# Minibinder substitutions against an archaeal DUF1844 protein

The target was a DUF1844 domain-containing protein from Archaea.

Target sequence: MSDDILQSEESIKFFSLIHMLQRSALVGLGLMPDHEGEFTPHLEEAKAAIDLIGMLQKRTEGNLEDVEQTLLQGILTELRMQFVQAPKEVERKQAEEQAAEELKQTFEDPQSASVETLIDDDEGSDSEE

Starting minibinder: MRRRESDRERDYAILQIRYIFRFHQRVLDRLRAGGADPRKIRAAARLVRKTLKLLFLQLYEDD

The two are predicted to dock like this:
């Protein structure tokens, strides 16, 4: 008995489609760079890609091998978890931009605010290297 | 400077493949933590290895 269930031509084509939608979702979440290297959230597009994967899961219910169903569910679960966290990441980036803008205004207009800036070295850096 | 644009696009593709690699590692880790049977673990590990192979091809391929 072969252990290579994901090696059939149909399985390869199916998961190629899933992976294309997965990439679209991750770029739309702003968690993966686009072709220009930007991490720009487009949450409506990300949700649309995730919903398409969910639609494919429903349309193929009962027609996938057990291993295929497990992997599809694993991918969908991970994408949905990352989608839930995406608004928090957008809000964090916006708060950091606002804090940076307020700091600039403090140098030019001392009455704007005296706000302790959050210091977090991990934000948004592509792992250089 | 058209070569520089092509090099940047390749660099961005490498970053994307790295994210996909880490993504599939998380899928594998959840299956392990949930006690999935060995066939499911092997299938998830295959996806991790495929993305690692793609990453090596991008890093070491001649142009």
């Amino acid at each position: 008995m072969s252990d290579d269930i994901l090696q059939s031509e149909e399985s390869i084509k199916f998961f190629s489609l899933i992976h294309m939608l997965q990439r679209s979702a991750l770029v739309g979440l702003g968690l993966m760079p686009d072709h220009e290297g930007e991490f720009t959230p487009h949450l409506e597009e990300a949700k649309a890609a995730i919903d398409l994967i969910g639609m494919l899961q429903k349309r193929t219910e009962g027609n996938l091998e057990d291993v295929e169903q497990t992997l599809l569910q694993g991918i969908l679960t991970e994408l949905r978890m990352q989608f839930v966290q995406a608004p928090k990441e957008v809000e964090r980036k916006q708060a950091e931009e606002q804090a940076a803008e307020e700091l600039k205004q403090t140098f030019e207009d001392p009455q704007s605010a005296s706000v302790e800036t959050l210091i977090d070295d991990d934000e948004g850096s592509d792992s250089e290297e | 400077m058209r070569r520089r644009e092509s090099d940047r696009e390749r660099d961005y593709a490498i970053l994307q493949i790295r994210y996909i690699f880490r993504f599939h590692q998380r899928v594998l880790d959840r299956l392990r933590a949930g006690g999935a049977d060995p066939r499911k673990i092997r299938a998830a590990a295959r996806l991790v290895r495929k993305t690692l192979k793609l990453l090596f091809l991008q890093l070491y391929e001649d142009d």

All structures and outcomes here were computed by structure prediction, and none was measured at the bench.

## Around the target's Glu78 and His35

The first variant was Arg26Leu + Arg30Leu + Arg42Met. Binder Arg26 and Arg30 had formed salt bridges with the target's Glu78, Arg30 also touching Met81, while Arg42 had paired with the target's Asp3. Predicted affinity fell sharply from that of the starting design, which remained the running best. The complex could not be modelled reliably, probably because uncharged side chains could not replace the salt bridges.

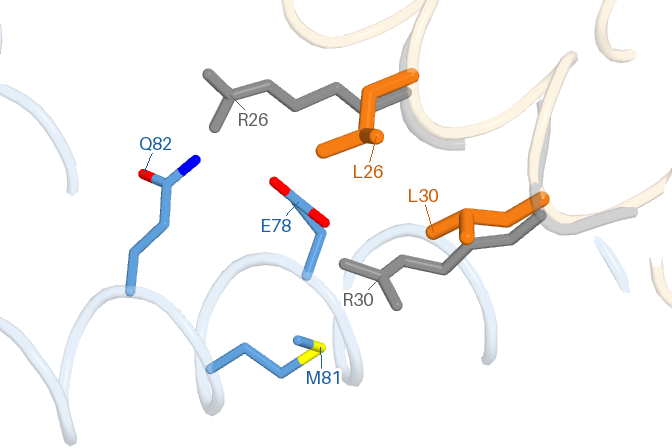
Arg26Leu and Arg30Leu overlaid on the earlier pose near target Glu78 and Met81, with old side chains gray, new ones orange and target residues blue. Only one of the repeated predictions is pictured each time, with dashes for its possible hydrogen bonds; the text follows the consensus of the predictions, so the two can differ.

In Arg18Asn + Phe23Trp + Leu31Glu, binder Arg18 had lacked a regular partner, Phe23 had nestled among target Gln22, Leu26, Ile75, Glu78 and Leu79, and Leu31 had rested on target Thr70. The modelled interaction got weaker. Trp23 kept those neighbours and hydrogen-bonded to target Gln82, but Glu31 only grazed target Gly74, and binder Arg26 and Arg30 lost nonpolar contact with Glu78 and Met81. New hydrogen bonds apparently did not repay the looser fit.

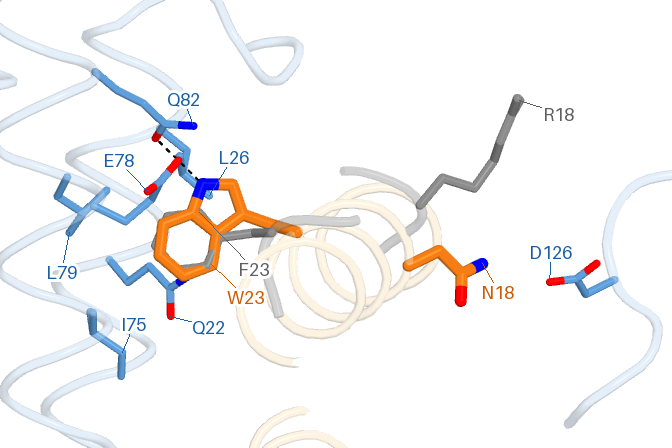
Phe23Trp and Arg18Asn, with target Gln22, Leu26, Ile75, Glu78, Leu79 and Gln82.

Glu9Val + Arg18Gln changed two residues in the binder's first helix, neither of which had touched the target consistently. The result was a large predicted loss. No dependable binding mode emerged, which the contacts did not explain.

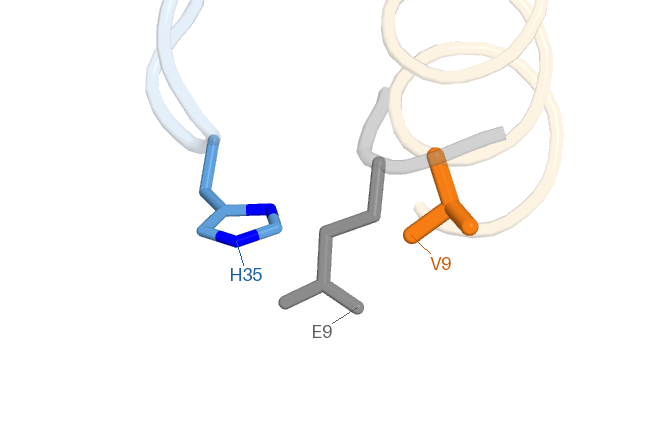
Glu9Val superimposed on the earlier pose, beside target His35.

Next came Phe23Lys + Leu31Glu + Ala43Lys. Binder Phe23 had filled the site lined by target Leu26, Ile75 and Leu79, Leu31 had met target Thr70, and Ala43, in the second helix, had lain against target Val67. The combination was predicted to diminish binding greatly, and the binder's placement became uncertain. Glu31 had appeared earlier in a well-defined complex, so suspicion fell on the lysines, which would bring charge against hydrophobic surfaces.

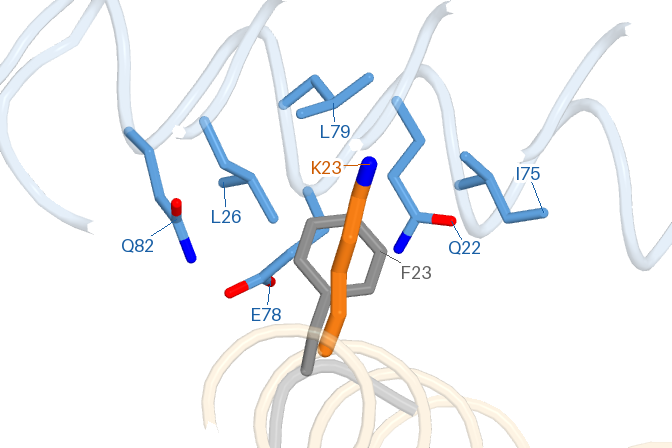
Phe23Lys overlaid on the earlier pose among target Gln22, Leu26, Ile75 and Leu79.

## The target's 31–39 loop and the helical surface nearby

Tyr12Phe + Arg46Gly + Leu47Arg altered both helices. Binder Tyr12 had leaned on target His35, Arg46 had formed a salt bridge with target Asp4, and Leu47 had touched target Leu71. The modelled interaction became much weaker, with no clear arrangement of the chains. Glycine could have destabilized the helix while removing an ion pair, and arginine would be a poor partner for leucine.

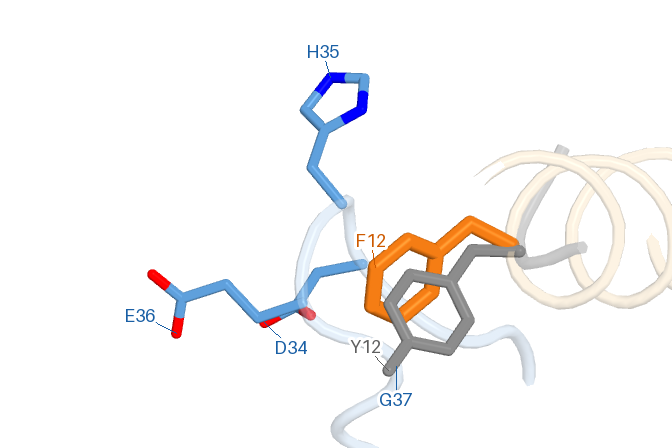
Tyr12Phe placed on the earlier pose beside target Asp34, His35, Glu36 and Gly37.

Tyr19Val + Phe23His replaced two aromatic residues. Binder Tyr19 had covered target Leu31, Met32, Pro33 and Phe39, and Phe23 had occupied the neighbouring site around target Leu26 and Leu79. A steep predicted loss followed, leaving no trustworthy pose. The smaller valine and more polar histidine probably gave up too much hydrophobic contact.

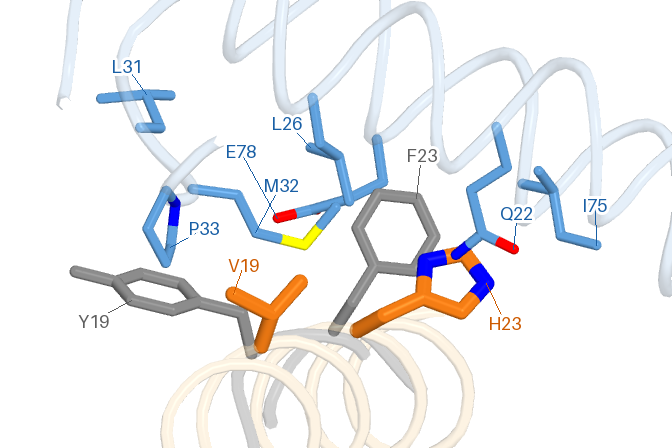
Phe23His and Tyr19Val overlaid on the earlier pose, with target Leu26, Leu31, Met32, Pro33 and Ile75.

In Glu9Asp + Val27Thr, binder Glu9 had no lasting partner, whereas Val27 had fitted against target Gly74, Ile75 and Glu78. Predicted affinity fell a long way, and the docking became unreliable. Threonine resembles valine in shape but exchanges a methyl for a hydroxyl, which may have been costly to bury there.

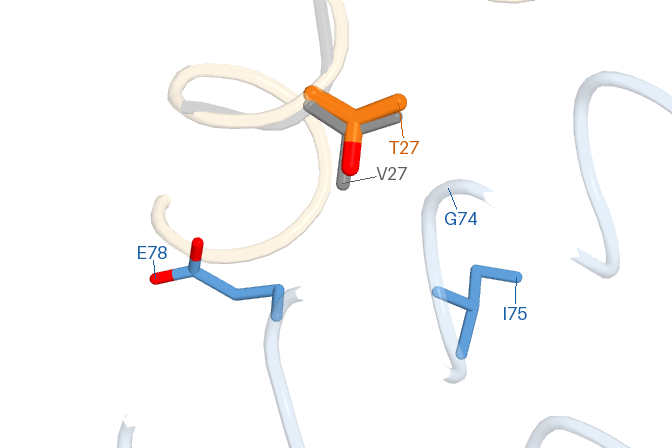
Val27Thr superimposed on the earlier pose against target Gly74, Ile75 and Glu78.

Tyr19Asp + Lys40Arg changed the binder tyrosine lying across the target's loop and a lysine that had touched target Thr70 and paired with Asp66. The pair was predicted to diminish binding severely, and no convincing complex formed. Arginine preserved the positive charge, so the likelier cause was a short carboxylate facing target Met32, Pro33 and Phe39.

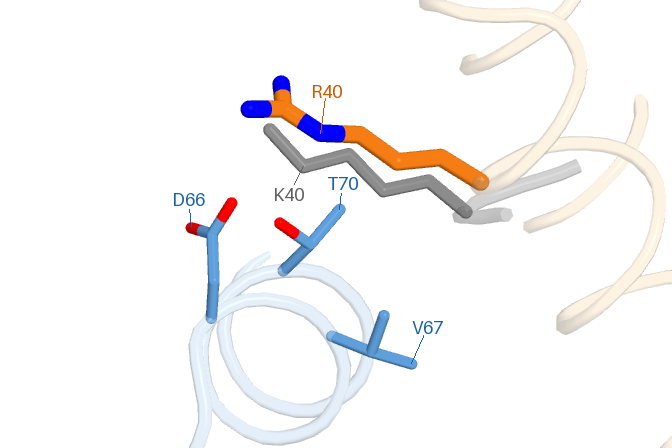
Lys40Arg overlaid on the earlier pose near target Asp66, Val67 and Thr70.

Tyr12His + Arg26Glu + Arg46Ile replaced the binder residues that had met target His35, Glu78 and Asp4, respectively. The modelled interaction weakened greatly. New contacts could not be assigned with confidence, but the variant removed two salt-bridge partners, and Glu26 would be expected to repel Glu78.

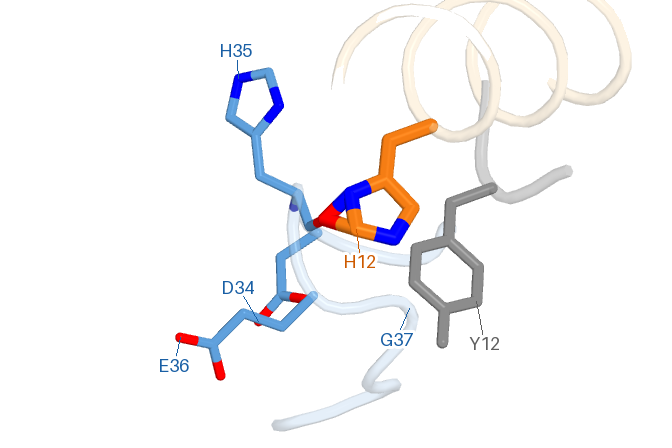
Tyr12His beside target Asp34, His35, Glu36 and Gly37.

In Tyr12Phe + Tyr19Ser + Arg22Trp, the two binder tyrosines had contacted the target's loop, at His35 and around Met32, while Arg22 had no consistent partner. This gave a large predicted loss and an unsettled pose. Serine could cover little of the nonpolar loop surface, a plausible cause, though the other substitutions may have contributed.

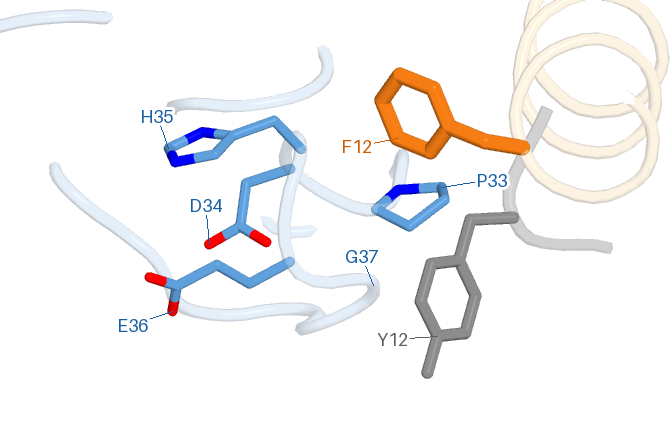
Tyr12Phe with the target loop from Pro33 to Gly37.

Leu15Tyr + Ala43Pro changed binder residues that had rested on target Pro33 and Val67, respectively. Predicted affinity fell, and the starting design remained the running best. Tyr15 reached both Pro33 and Phe39 of the target, while binder Tyr19 lost them and met target Leu26, suggesting that the rings competed for space. Pro43 still touched Val67 but may have strained its helix.

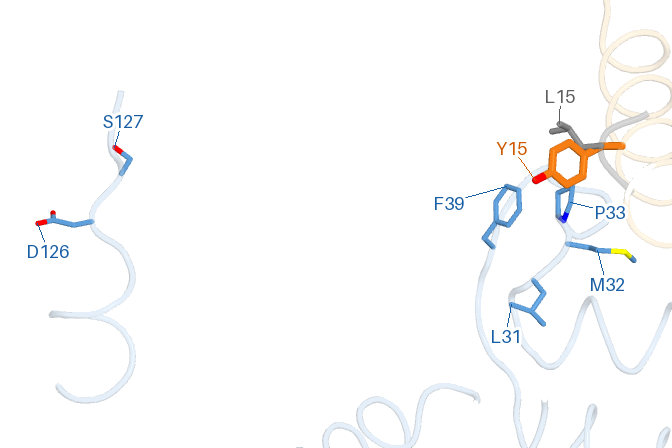
Leu15Tyr near target Leu31, Met32, Pro33 and Phe39.

## The target's His19 helix and its surroundings

Glu9Asp + His24Asn shortened the unpaired acid in the binder's first helix and replaced a histidine that had lain against target Ile75. The variant was predicted to boost binding and became the running best. Asn24 hydrogen-bonded to target Gln22. Binder Leu47 gained contact with target Ser11 and Ile12, and the backbone of binder Ala43 bonded to target Gln7, although binder Phe23 lost target Ile75.

Asp9 still had no regular partner, so the compact amide at 24 seemed the likelier source of the gain, though it was not tested alone. Asp9's presence here also pointed to Val27Thr as the cause of the earlier loss.

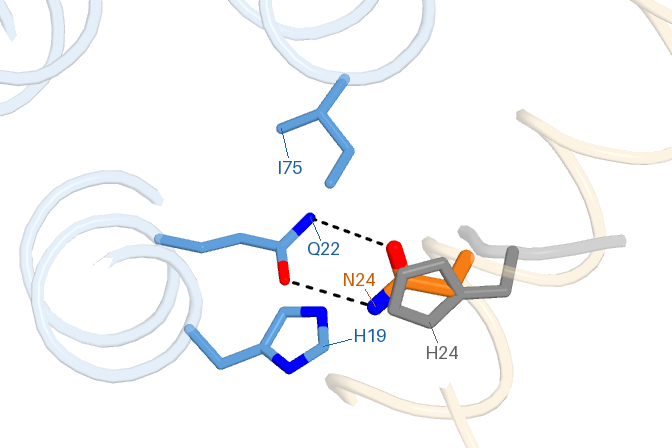
His24Asn with target His19, Gln22 and Ile75.

Tyr12Ile + Val48Leu + Leu52Ala was built on that design. There, binder Tyr12 had touched target Pro33, Asp34 and His35, with hydrogen bonds to the loop's backbone. Binder Val48 had met target His19 and Leu71, and Leu52 had met His19. Predicted affinity rose, and all three substitutions were carried into the new running best.

Ile12 lay farther along the target's loop, against His35, Glu36 and Gly37, and binder Gln16 now bonded to the backbone of Pro33. Leu48 and Ala52 kept their predecessors' partners. Binder Asn24 added a hydrogen bond to target His19, while the contacts with target Gln7 and Ser11 disappeared. Redistributing bulk may have seated both helices better, but no single substitution could be credited.

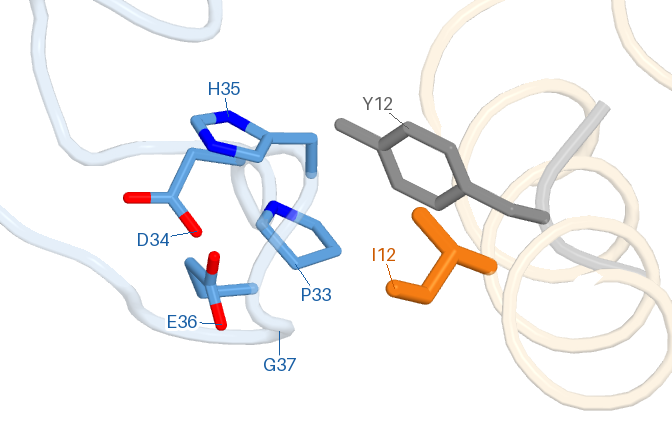
Tyr12Ile along target Pro33, Asp34, His35, Glu36 and Gly37.

## Around the target's Arg23 and Leu71

In Ile20Thr + Arg26Glu + Leu59Phe, binder Ile20 had touched target Arg23 and Met32, Arg26 had paired with target Glu78, and Leu59 had lain along Arg23. The modelled interaction was far weaker than that of the running best, with no credible pose. Charge reversal opposite Glu78 was again a likely cause, and threonine would also have offered Met32 less nonpolar surface.

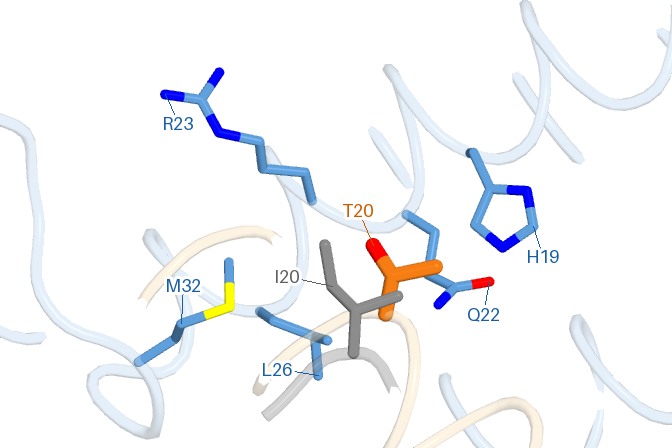
Ile20Thr overlaid on the earlier pose near target His19, Arg23 and Met32.

The next variant was Gln16Tyr + Tyr19Ile. Binder Gln16 had touched target Met32 and hydrogen-bonded to Arg23 and the Pro33 backbone, while Tyr19 had covered target Met32, Pro33 and Phe39. The outcome was a predicted loss. Tyr16 touched Arg23 and Met32 without those hydrogen bonds, and Ile19 kept only Met32 and Phe39. Both had let go of Pro33, probably loosening the hold on the loop.

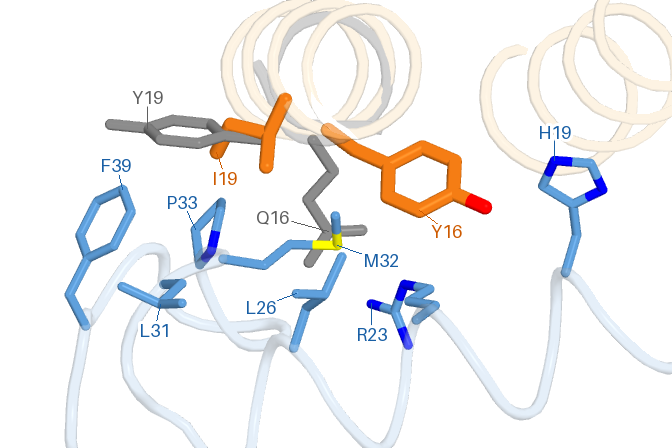
Tyr19Ile and Gln16Tyr with target Arg23, Met32, Pro33 and Phe39.

Arg42Phe + Ala44Tyr added aromatic rings to the second helix, where binder Arg42 no longer had a consistent partner and Ala44 had sat against target Leu71. Predicted affinity fell. Phe42 remained unengaged, while Tyr44 spread over target Leu6, Val67, Thr70 and Leu71. Binder Leu31 and Lys40 both lost Thr70, and the salt bridge from Lys40 to target Asp66 disappeared, suggesting that the tyrosine crowded out its neighbours.

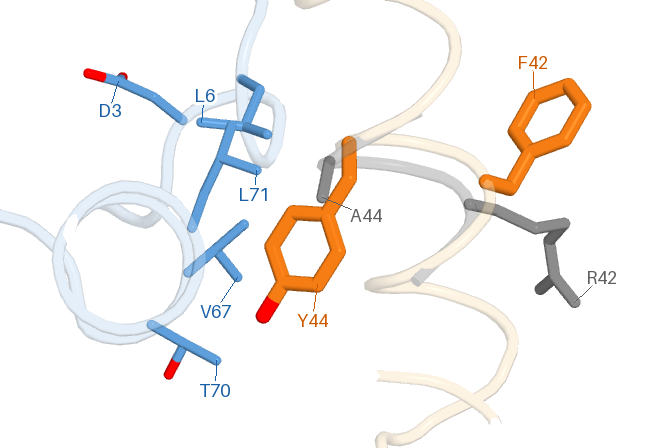
Ala44Tyr and Arg42Phe with target Asp3, Leu6, Val67, Thr70 and Leu71.

## The whole interface

The best design overall carried Glu9Asp + Tyr12Ile + His24Asn + Val48Leu + Leu52Ala. Its interface was modelled with confidence, and its predicted binding was far stronger than at the start.

Final sequence: MRRRESDRDRDIAILQIRYIFRFNQRVLDRLRAGGADPRKIRAAARLLRKTAKLLFLQLYEDD

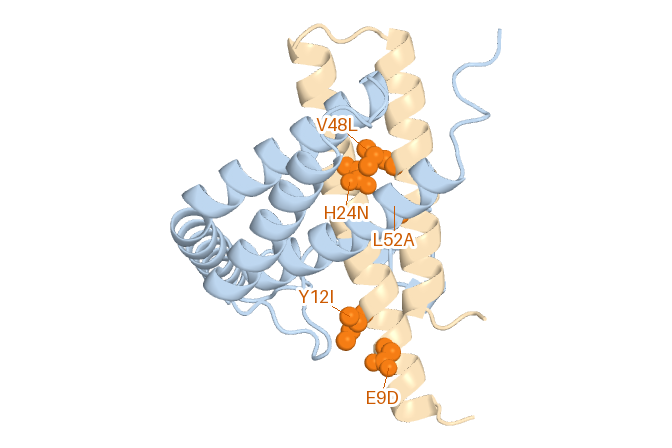
The final complex, with the target pale blue, the binder pale orange and side chains that differ from the start as orange spheres.

Every variant combined substitutions, so preferences at single positions remained inferences. On the binder's first helix, the predictions favored a hydrophobic core: Tyr19 over the target's Met32, Pro33 and Phe39, Phe23 against its Leu26 and Leu79, and Val27 against its Gly74 and Ile75. Aliphatic residues at binder positions 12, 15 and 20 supported the hold on the loop. Polar residues suited places with a partner: binder Gln16 for target Arg23 and Pro33, Asn24 for target His19 and Gln22, and Arg26 and Arg30 for target Glu78.

On the second helix, the predictions favored alanines at binder positions 43, 44 and 52 and leucines at 47 and 48, facing the target's Val67, Leu71, Ile12 and His19. Binder Lys40 and Arg46 supplied positive charge for target Asp66 and the acidic N-terminus.

The predictions argued against shrinking Tyr19, putting polar or charged groups into the hydrophobic core, and removing or reversing the charge opposite Glu78. They also disfavored variants with larger rings at binder positions 15, 16, 23 or 44, where any added contact came with the loss of existing ones.